Side chains at a minibinder interface with 2-dehydropantoate 2-reductase

The starting design is a helical minibinder of 64 residues, and its target is 2-dehydropantoate 2-reductase from a Synergistaceae bacterium.

Starting design: SSSISPDIIEILLRSLARNYKNPKVARALISILIESFEDDGYDFSDEDLSIIEDALAEVEEEKK

Target: MEDFFLRTGIEYDIPEDMITSLWKKFMMNTGLNQTSAILGFTYGMMQRSPSARALMRSAMEEAAAAAGAEGISLGTREIDDCFRIMDMLGAEGKTSMLQDIEARRLTEVEAFAGTVVDIADRHGLAVPVNRTYLRQIRAMEESF

A model of the two together, with the target as the first chain:
Amino acid sequence: MEDFFLRTGIEYDIPEDMITSLWKKFMMNTGLNQTSAILGFTYGMMQRSPSARALMRSAMEEAAAAAGAEGISLGTREIDDCFRIMDMLGAEGKTSMLQDIEARRLTEVEAFAGTVVDIADRHGLAVPVNRTYLRQIRAMEESF
Amino acid sequence: SSSISPDIIEILLRSLARNYKNPKVARALISILIESFEDDGYDFSDEDLSIIEDALAEVEEEKK
């Protein structure tokens, strides 16, 4: 954070590497948090399940396409980095979104899947995984 | 540890909000930015978050 401010000074422009980092974290949250919340999985269960990892990858690929529509290039390297980060997390841990579901709190699904869907609709992109996630998590929230 | 002043946080949030014409995108990235500050140890109060929301609303209104 301090390094970002030093590069931009007090001007309104944000460096592209910080923007890319924000989009990469957005992609990570979109894939990991939402998939884990729907499945009820800890990090360890996500780590051990090839099918859960495949779902996470599919959700992140859609978030990367949405970032691309907004001018940010996220590719296989960035997706693989997200898996490396997840694979280092403590196996008994839970995402904040899963914790919200378990506590019957409203989640950040509108910020993640909601945003992916909104970008996709504006740009004619197909994002079926995130559209399904948006509907599923909204349905869960409606039952709270 | 490294605390950033509220004035600097507001400048960053306003800059991010102005970089994106789509308010849903801007708000999503601001949520990620707030999370990043919290990961660095910054503790946002309810008052801080209200100030952030007011700043976002002002930027969105300026774009109309």

Every structure and effect described here is a prediction from a model, and none has been checked by experiment.

The binder meets the target mainly through its first two helices. From helix 2, binder Val25, Ala28, Leu29 and Ile32 cover a largely hydrophobic surface that includes target Leu22, Trp23, Phe26, Phe112 and Ile119, while binder Glu35 and Asp39 form salt bridges with target Lys25. From helix 1, binder Leu16 rests against target Ile14 and Leu22. In the loop between the helices, binder Tyr20 hydrogen bonds to target Trp23. Each round mutates the running best, initially the starting design, and is compared with it.

Round 1. L16M with N19I makes predicted binding weaker. In helix 1, binder Met16 keeps the leucine's contacts with target Ile14 and Leu22 and adds target Ile19. Binder Ile19 settles against target Ile14, which the asparagine only grazes, and binder Ser36 gains a hydrogen bond to target Lys25. These added contacts do not explain the loss, and neither mutation is kept.

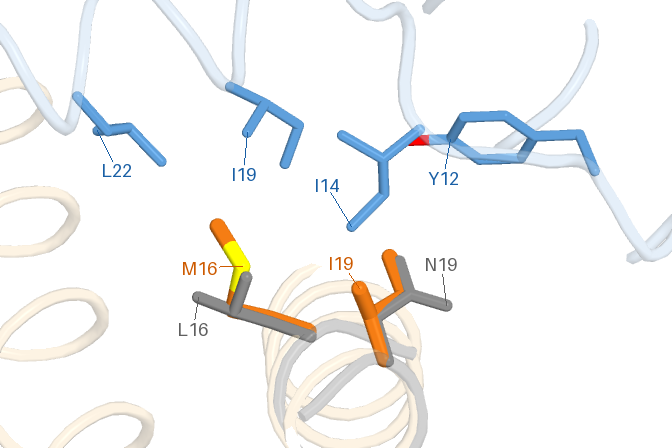
L16M and N19I near target Tyr12, Ile14, Ile19 and Leu22, with old side chains in gray, new ones in orange and target residues in blue. Dashes in these pictures mark polar contacts in a single prediction; a bond that most other predictions lack is treated as absent in the text.

Round 2. If you make V25I in this binder, predicted binding stays put. The extra carbon reaches target Glu70 while the contacts with target Trp23 and Ile119 remain, but binder Lys24 loses touch with target Thr115. The site seems to have room for a slightly larger side chain without rewarding it, so valine stays.

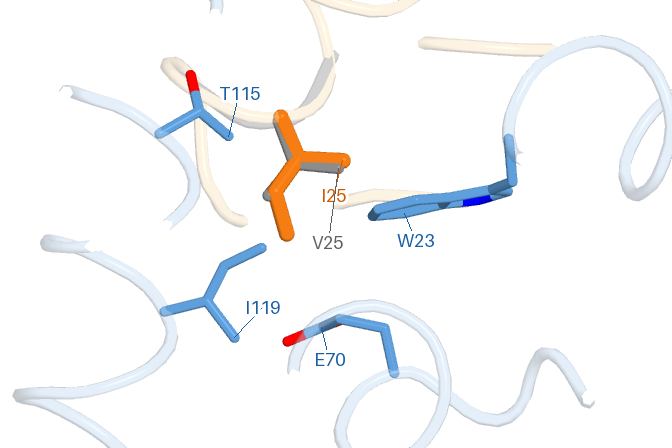
V25I with target Trp23, Glu70, Thr115 and Ile119.

Round 3. The computed effect of L12I is that binding gets neither stronger nor weaker. Binder Leu12, in helix 1, only brushes target Phe4 and Ile14, and isoleucine has an equally faint contact with target Tyr12. Trading one marginal contact for another plausibly matters little, and the running best is unchanged.

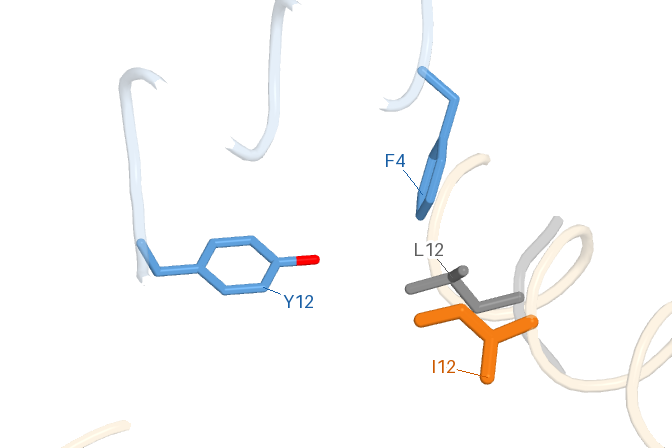
L12I beside target Phe4 and Tyr12.

Round 4. L12A with L29I makes predicted binding much weaker. The variant cannot be placed reliably on the target, so its contacts are unknown. Binder Leu29 ordinarily lies against target Leu22 and Trp23, and isoleucine, which branches closer to the backbone, may fit there poorly. Shortening binder Leu12 could also contribute, and the pair is discarded.

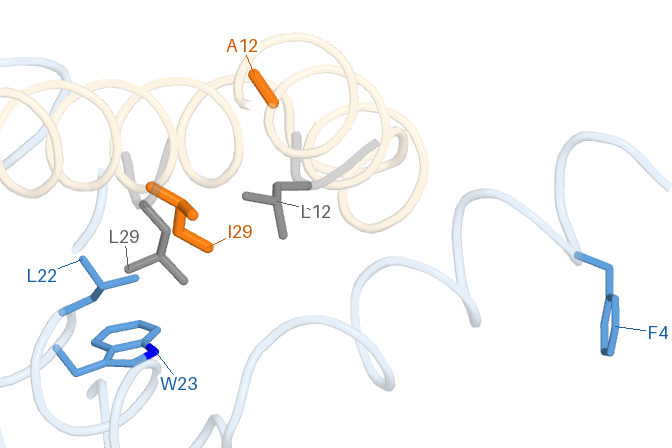
L29I and L12A with target Phe4, Leu22 and Trp23.

Round 5. If you make A28R, modelled binding goes down sharply. Binder Ala28 tucks its methyl group against target Phe26 and Thr115, and with arginine no dependable complex emerges. A long, charged side chain probably cannot fit where helix 2 comes so close to the target. Alanine stays.

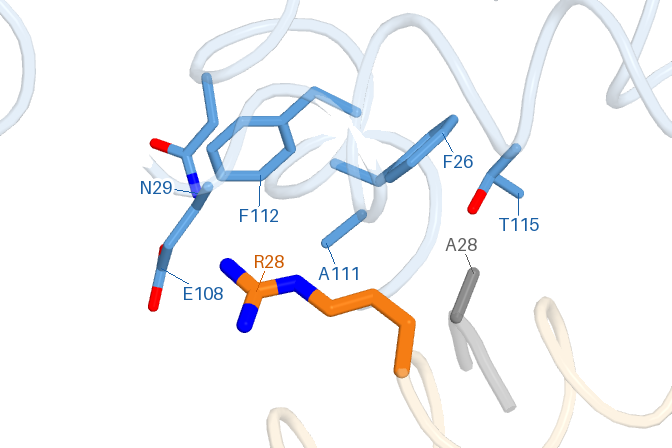
A28R among target Phe26, Asn29, Glu108, Phe112 and Thr115.

Round 6. The expected effect of L29W is that binding gets weaker. Leucine at this position fits against target Leu22 and Trp23, whereas the tryptophan variant has no well-defined placement. Both side chains are hydrophobic, so the trouble is presumably the shape and bulk of the indole ring. The starting design remains the running best.

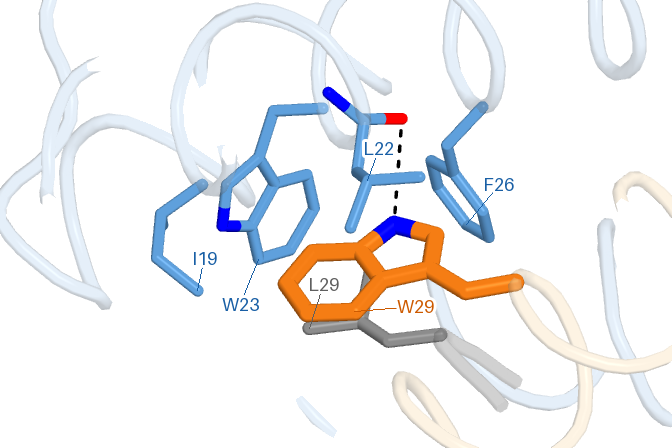
L29W with target Ile19, Leu22, Trp23 and Phe26.

Round 7. N19R with S36M makes predicted binding much stronger. Both original side chains are short and scarcely reach the target. Binder Arg19 now forms a salt bridge with target Glu16 and leans on target Ile19, while binder Met36, in helix 2, makes firm contact with target Met1, Leu22 and Lys25. Each appears to bring suitable chemistry across a gap, though their shares of the gain cannot be separated. Both are carried forward.

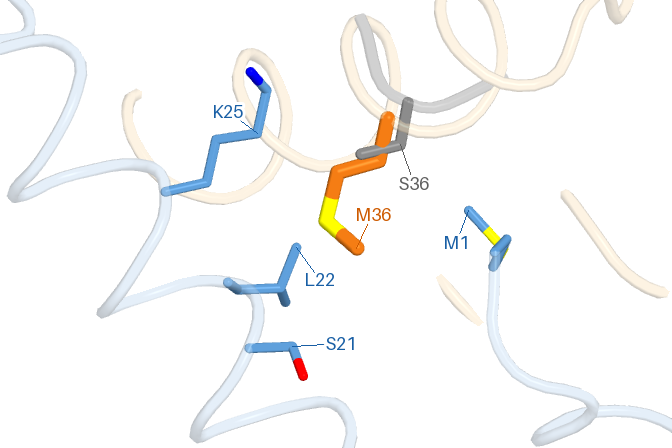
S36M with target Met1, Ser21, Leu22 and Lys25.

Round 8. If you make L12Y, S15G, D39E and A55L together, predicted binding goes up. Binder Tyr12 keeps the contact with target Ile14 and exchanges target Phe5 for Pro15 and Met18. Binder Gly15 gives up the serine's hydrogen bond to the backbone of target Ile14, and binder Ile11 gains contact with target Asp13. Binder Glu39 preserves the salt bridge with target Lys25, and binder Leu55 has no lasting contact with the target. A better seating of helix 1 may be responsible, but no mutation is tested alone. All four enter the running best.

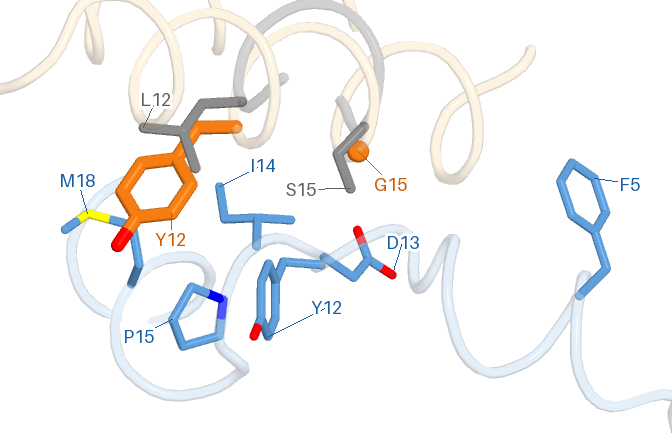
L12Y and S15G near target Phe5, Asp13, Ile14, Pro15 and Met18.

Round 9. The predicted effect of L16H is that binding gets much weaker. Histidine still meets target Ile14 but no longer reaches target Leu22. Along helix 1, binder Ile11 and Arg18 both lose target Asp13, and binder Tyr12 loses target Ile14. A polar ring seems to suit this hydrophobic patch badly enough to unsettle its neighbours, so leucine is retained.

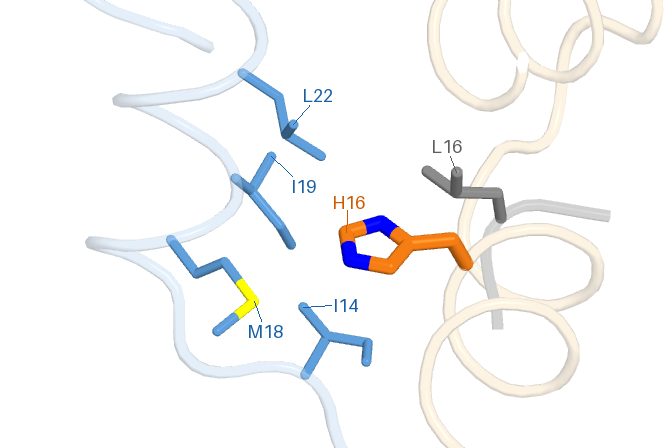
L16H with target Ile14, Met18, Ile19 and Leu22.

Round 10. L29V makes modelled binding weaker. Valine still touches target Leu22 and Trp23, but binder Glu35 now lies near the like charge of target Glu108, and binder Ile11 parts from target Asp13. The shorter side chain may shift how the binder sits. Since tryptophan also does worse here, the site appears to prefer the particular shape of leucine, which stays.

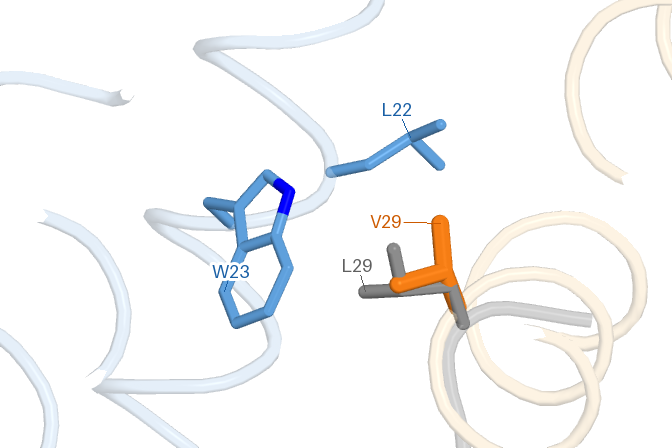
L29V beside target Leu22 and Trp23.

Round 11. If you make G15A, R18F, R19Y and I32L, predicted binding goes down steeply. Binder Ala15 gains a firmer contact with target Ile14, but replacing the arginines removes the salt bridges to target Asp13 and Glu16, and neither aromatic ring finds a steady partner. In helix 2, binder Leu32 loses target Leu22, binder Ala28 loses target Thr115, and binder Glu35 loses its hydrogen bond to target Asn29. Changes on either helix could account for the result, and the set is dropped.

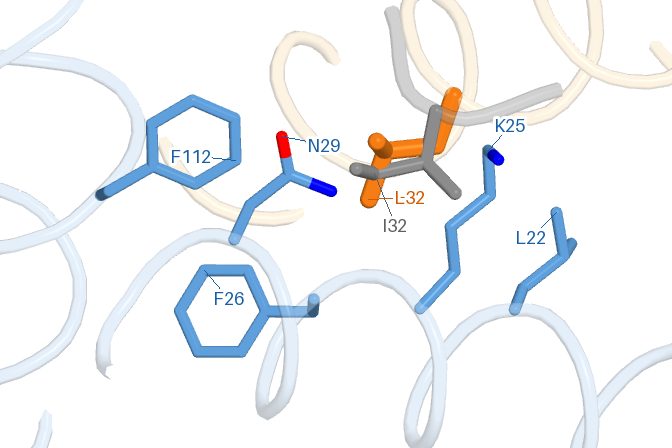
I32L among target Leu22, Lys25, Phe26, Asn29 and Phe112.

Round 12. The expected effect of R18P is that binding gets weaker. The salt bridge to target Asp13 disappears, and binder Ile11, Tyr12 and Met36 lose target Asp13, Pro15 and Leu22, respectively. Proline lacks both the charge and the backbone amide hydrogen that a helix uses, so it may also distort helix 1. Arginine is kept.

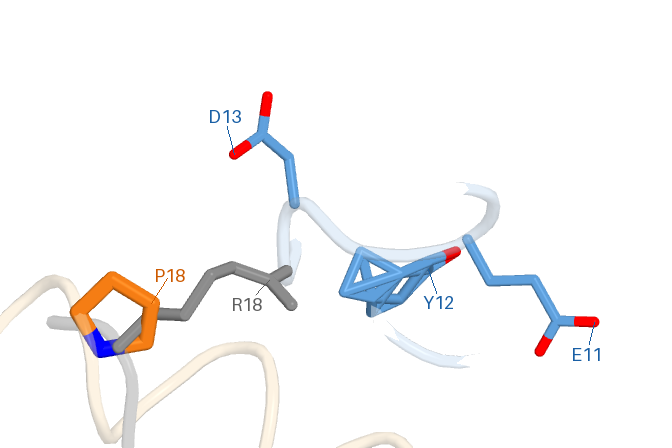
R18P near target Glu11, Tyr12 and Asp13.

Round 13. V25I, now applied to the current running best, makes predicted binding no different. As in round 2, isoleucine adds target Glu70 to the contacts with target Trp23 and Ile119. An additional contact need not bring an additional benefit, and valine again stays.

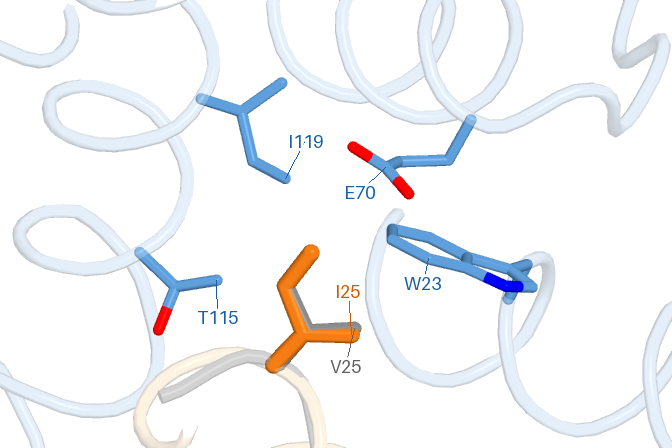
V25I beside target Trp23, Glu70, Thr115 and Ile119.

Round 14. If you make Y20F, computed binding goes up. Without its hydroxyl, this loop residue loses the hydrogen bond to target Trp23, but the ring now nestles among target Ile19, Trp23, Glu70 and Ile72. That mostly hydrophobic site seems to suit a nonpolar ring better. Elsewhere, binder Asp7, Ile8 and Arg18 gain contact with target Leu6, Glu2 and Glu11, respectively, while binder Ile11, Tyr12 and Lys24 give up target Asp13, Pro15 and Gly114. The mutation joins the running best.

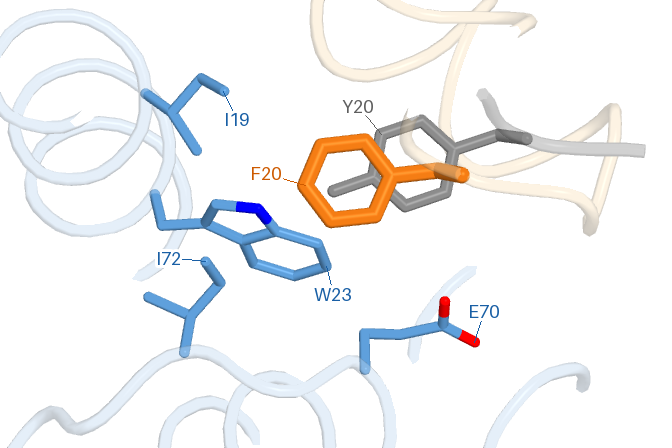
Y20F with target Ile19, Trp23, Glu70 and Ile72.

Round 15. The predicted effect of G15I, F20R, P23E and L29I together is that binding gets much weaker. No trustworthy arrangement of the complex is found, so only the old contacts offer clues. Binder Gly15 and Pro23 have little or no contact with the target, whereas binder Phe20 and Leu29 both lie against target Trp23. A charge at the first of those two sites and altered branching at the second are plausible causes, though unproven. None of the four is kept.

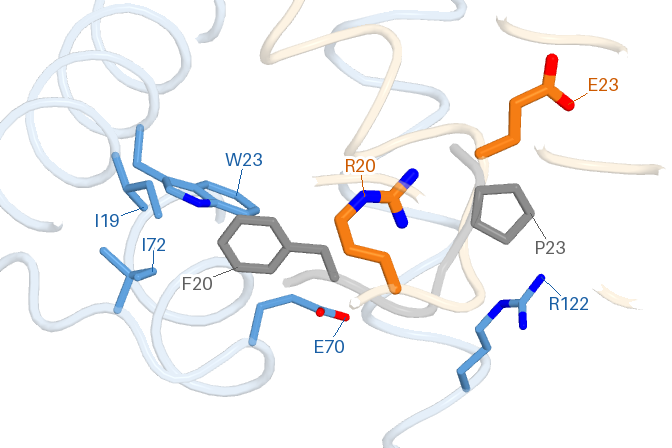
F20R and P23E, with the variant laid onto the earlier design's pose, near target Ile19, Trp23, Glu70, Ile72 and Arg122.

Round 16. I11V with L33Y makes modelled binding much weaker. Binder Ile11 lies against target Glu2, Phe5 and Tyr12, but valine only skims target Gly9, Ile10 and Tyr12. Binder Tyr33 keeps the leucine's contact with target Leu22, and binder Lys24 gains target Gly114 and Thr115. The cost may come from looser packing in helix 1, a bulky ring in helix 2, or both. The pair is set aside.

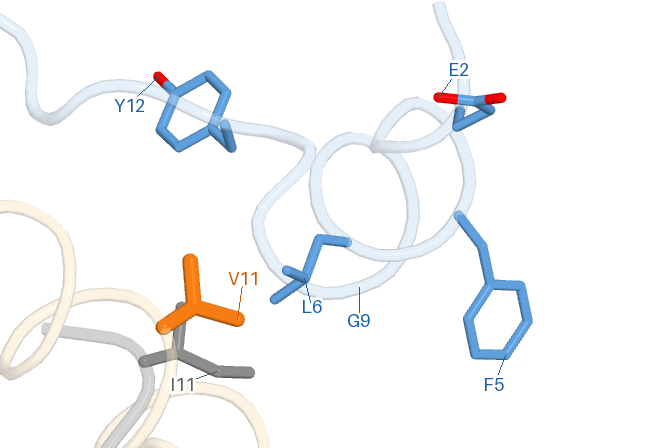
I11V with target Glu2, Phe5, Leu6, Gly9 and Tyr12.

Round 17. If you make E10H and I11T, predicted binding goes down. Binder position 10 has no steady target partner in either form. Binder Thr11 touches target Tyr12 and Asp13 but lets go of Glu2 and Phe5. The contacts that binder Asp7, Ile8 and Arg18 acquire in round 14 vanish, although binder Tyr12, Lys24 and Met36 gain others. This again suggests that position 11 benefits from isoleucine's hydrophobic bulk, but neither round isolates it. The running best stands.

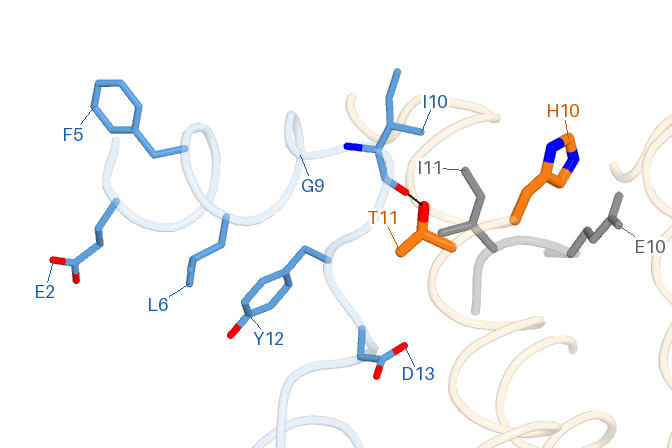
I11T and E10H near target Glu2, Phe5, Leu6, Tyr12 and Asp13.

Round 18. The expected effect of R19A, L29E, E35Q and E39D together is that binding gets much weaker. The variant's position on the target is too uncertain to read contacts from. The mutations remove the charges that pair binder Arg19 with target Glu16 and binder Glu35 with target Lys25, and they put a carboxylate where leucine meets target Leu22 and Trp23. Any of these could be costly, and nothing is carried forward.

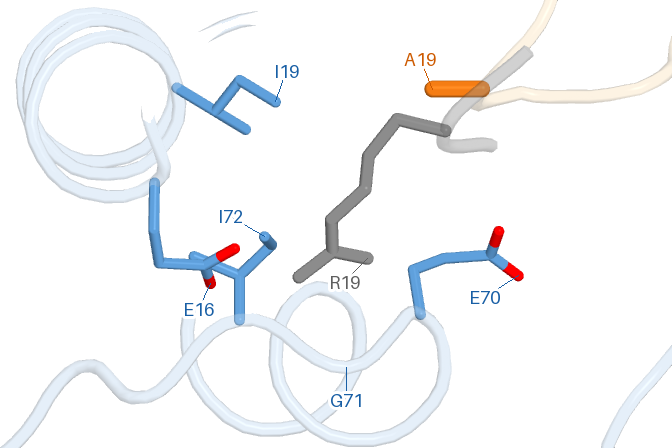
R19A with target Glu16, Ile19, Glu70, Gly71 and Ile72.

Round 19. E35T makes predicted binding weaker. Binder Glu35 forms a salt bridge with target Lys25 and a hydrogen bond with target Asn29, and threonine maintains neither, presumably because it is short and uncharged. Binder Ile8 also loses target Glu2, and binder Arg18 loses its hydrogen bond to the backbone of target Tyr12. Glutamate stays.

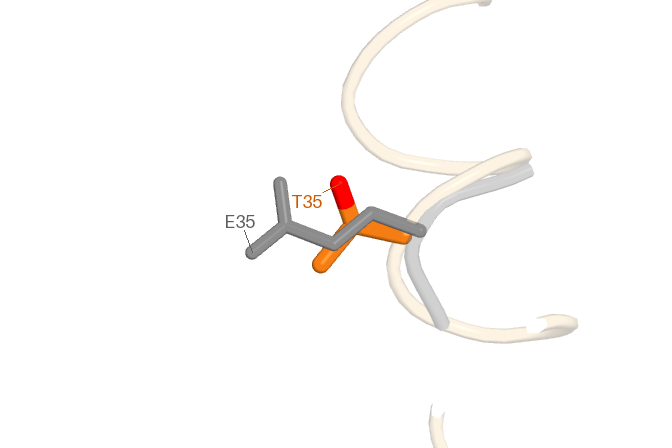
E35T, with the old binder laid onto the new pose and no target residue near enough to be drawn.

The best design overall is the one from round 14, which carries L12Y, S15G, N19R, Y20F, S36M, D39E and A55L. It is predicted to bind much more strongly than the starting design, and its interface is modelled with confidence.

Final design: SSSISPDIIEIYLRGLARRFKNPKVARALISILIEMFEEDGYDFSDEDLSIIEDLLAEVEEEKK

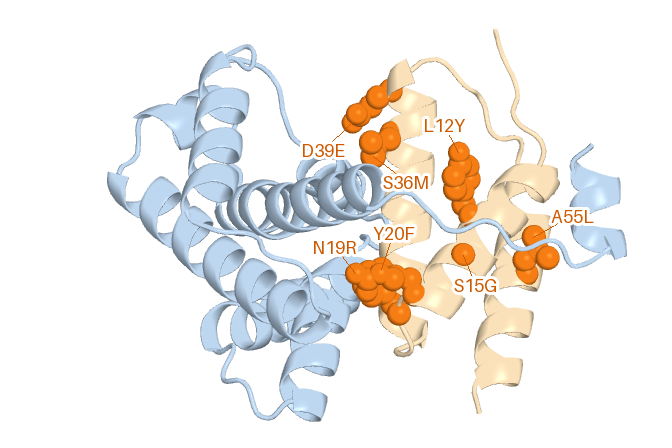
The whole final complex, with the target in pale blue, the binder in pale orange and the side chains that differ from the start as orange spheres.

Against this target, the predictions favor a closely fitted hydrophobic centre. On the binder, that means leucine at 16 against target Ile14 and Leu22, phenylalanine at 20 beside target Trp23 and Ile72, a small alanine at 28 against target Phe26, and leucine at 29 against target Leu22 and Trp23. Binder position 25 accepts valine or isoleucine. Binder Ile11, Tyr12, Ile32 and Met36 extend the packing, although the support for these choices comes from combined mutations.

Around that centre, the predictions favor long side chains of complementary charge: binder Arg18 and Arg19 facing target Glu11, Asp13 and Glu16, and binder Glu35 and an acidic residue at 39 facing target Lys25. They disfavor polar or charged replacements in the hydrophobic centre, a larger or smaller side chain at binder position 29, proline at binder position 18, and mutations that give up the surrounding salt bridges.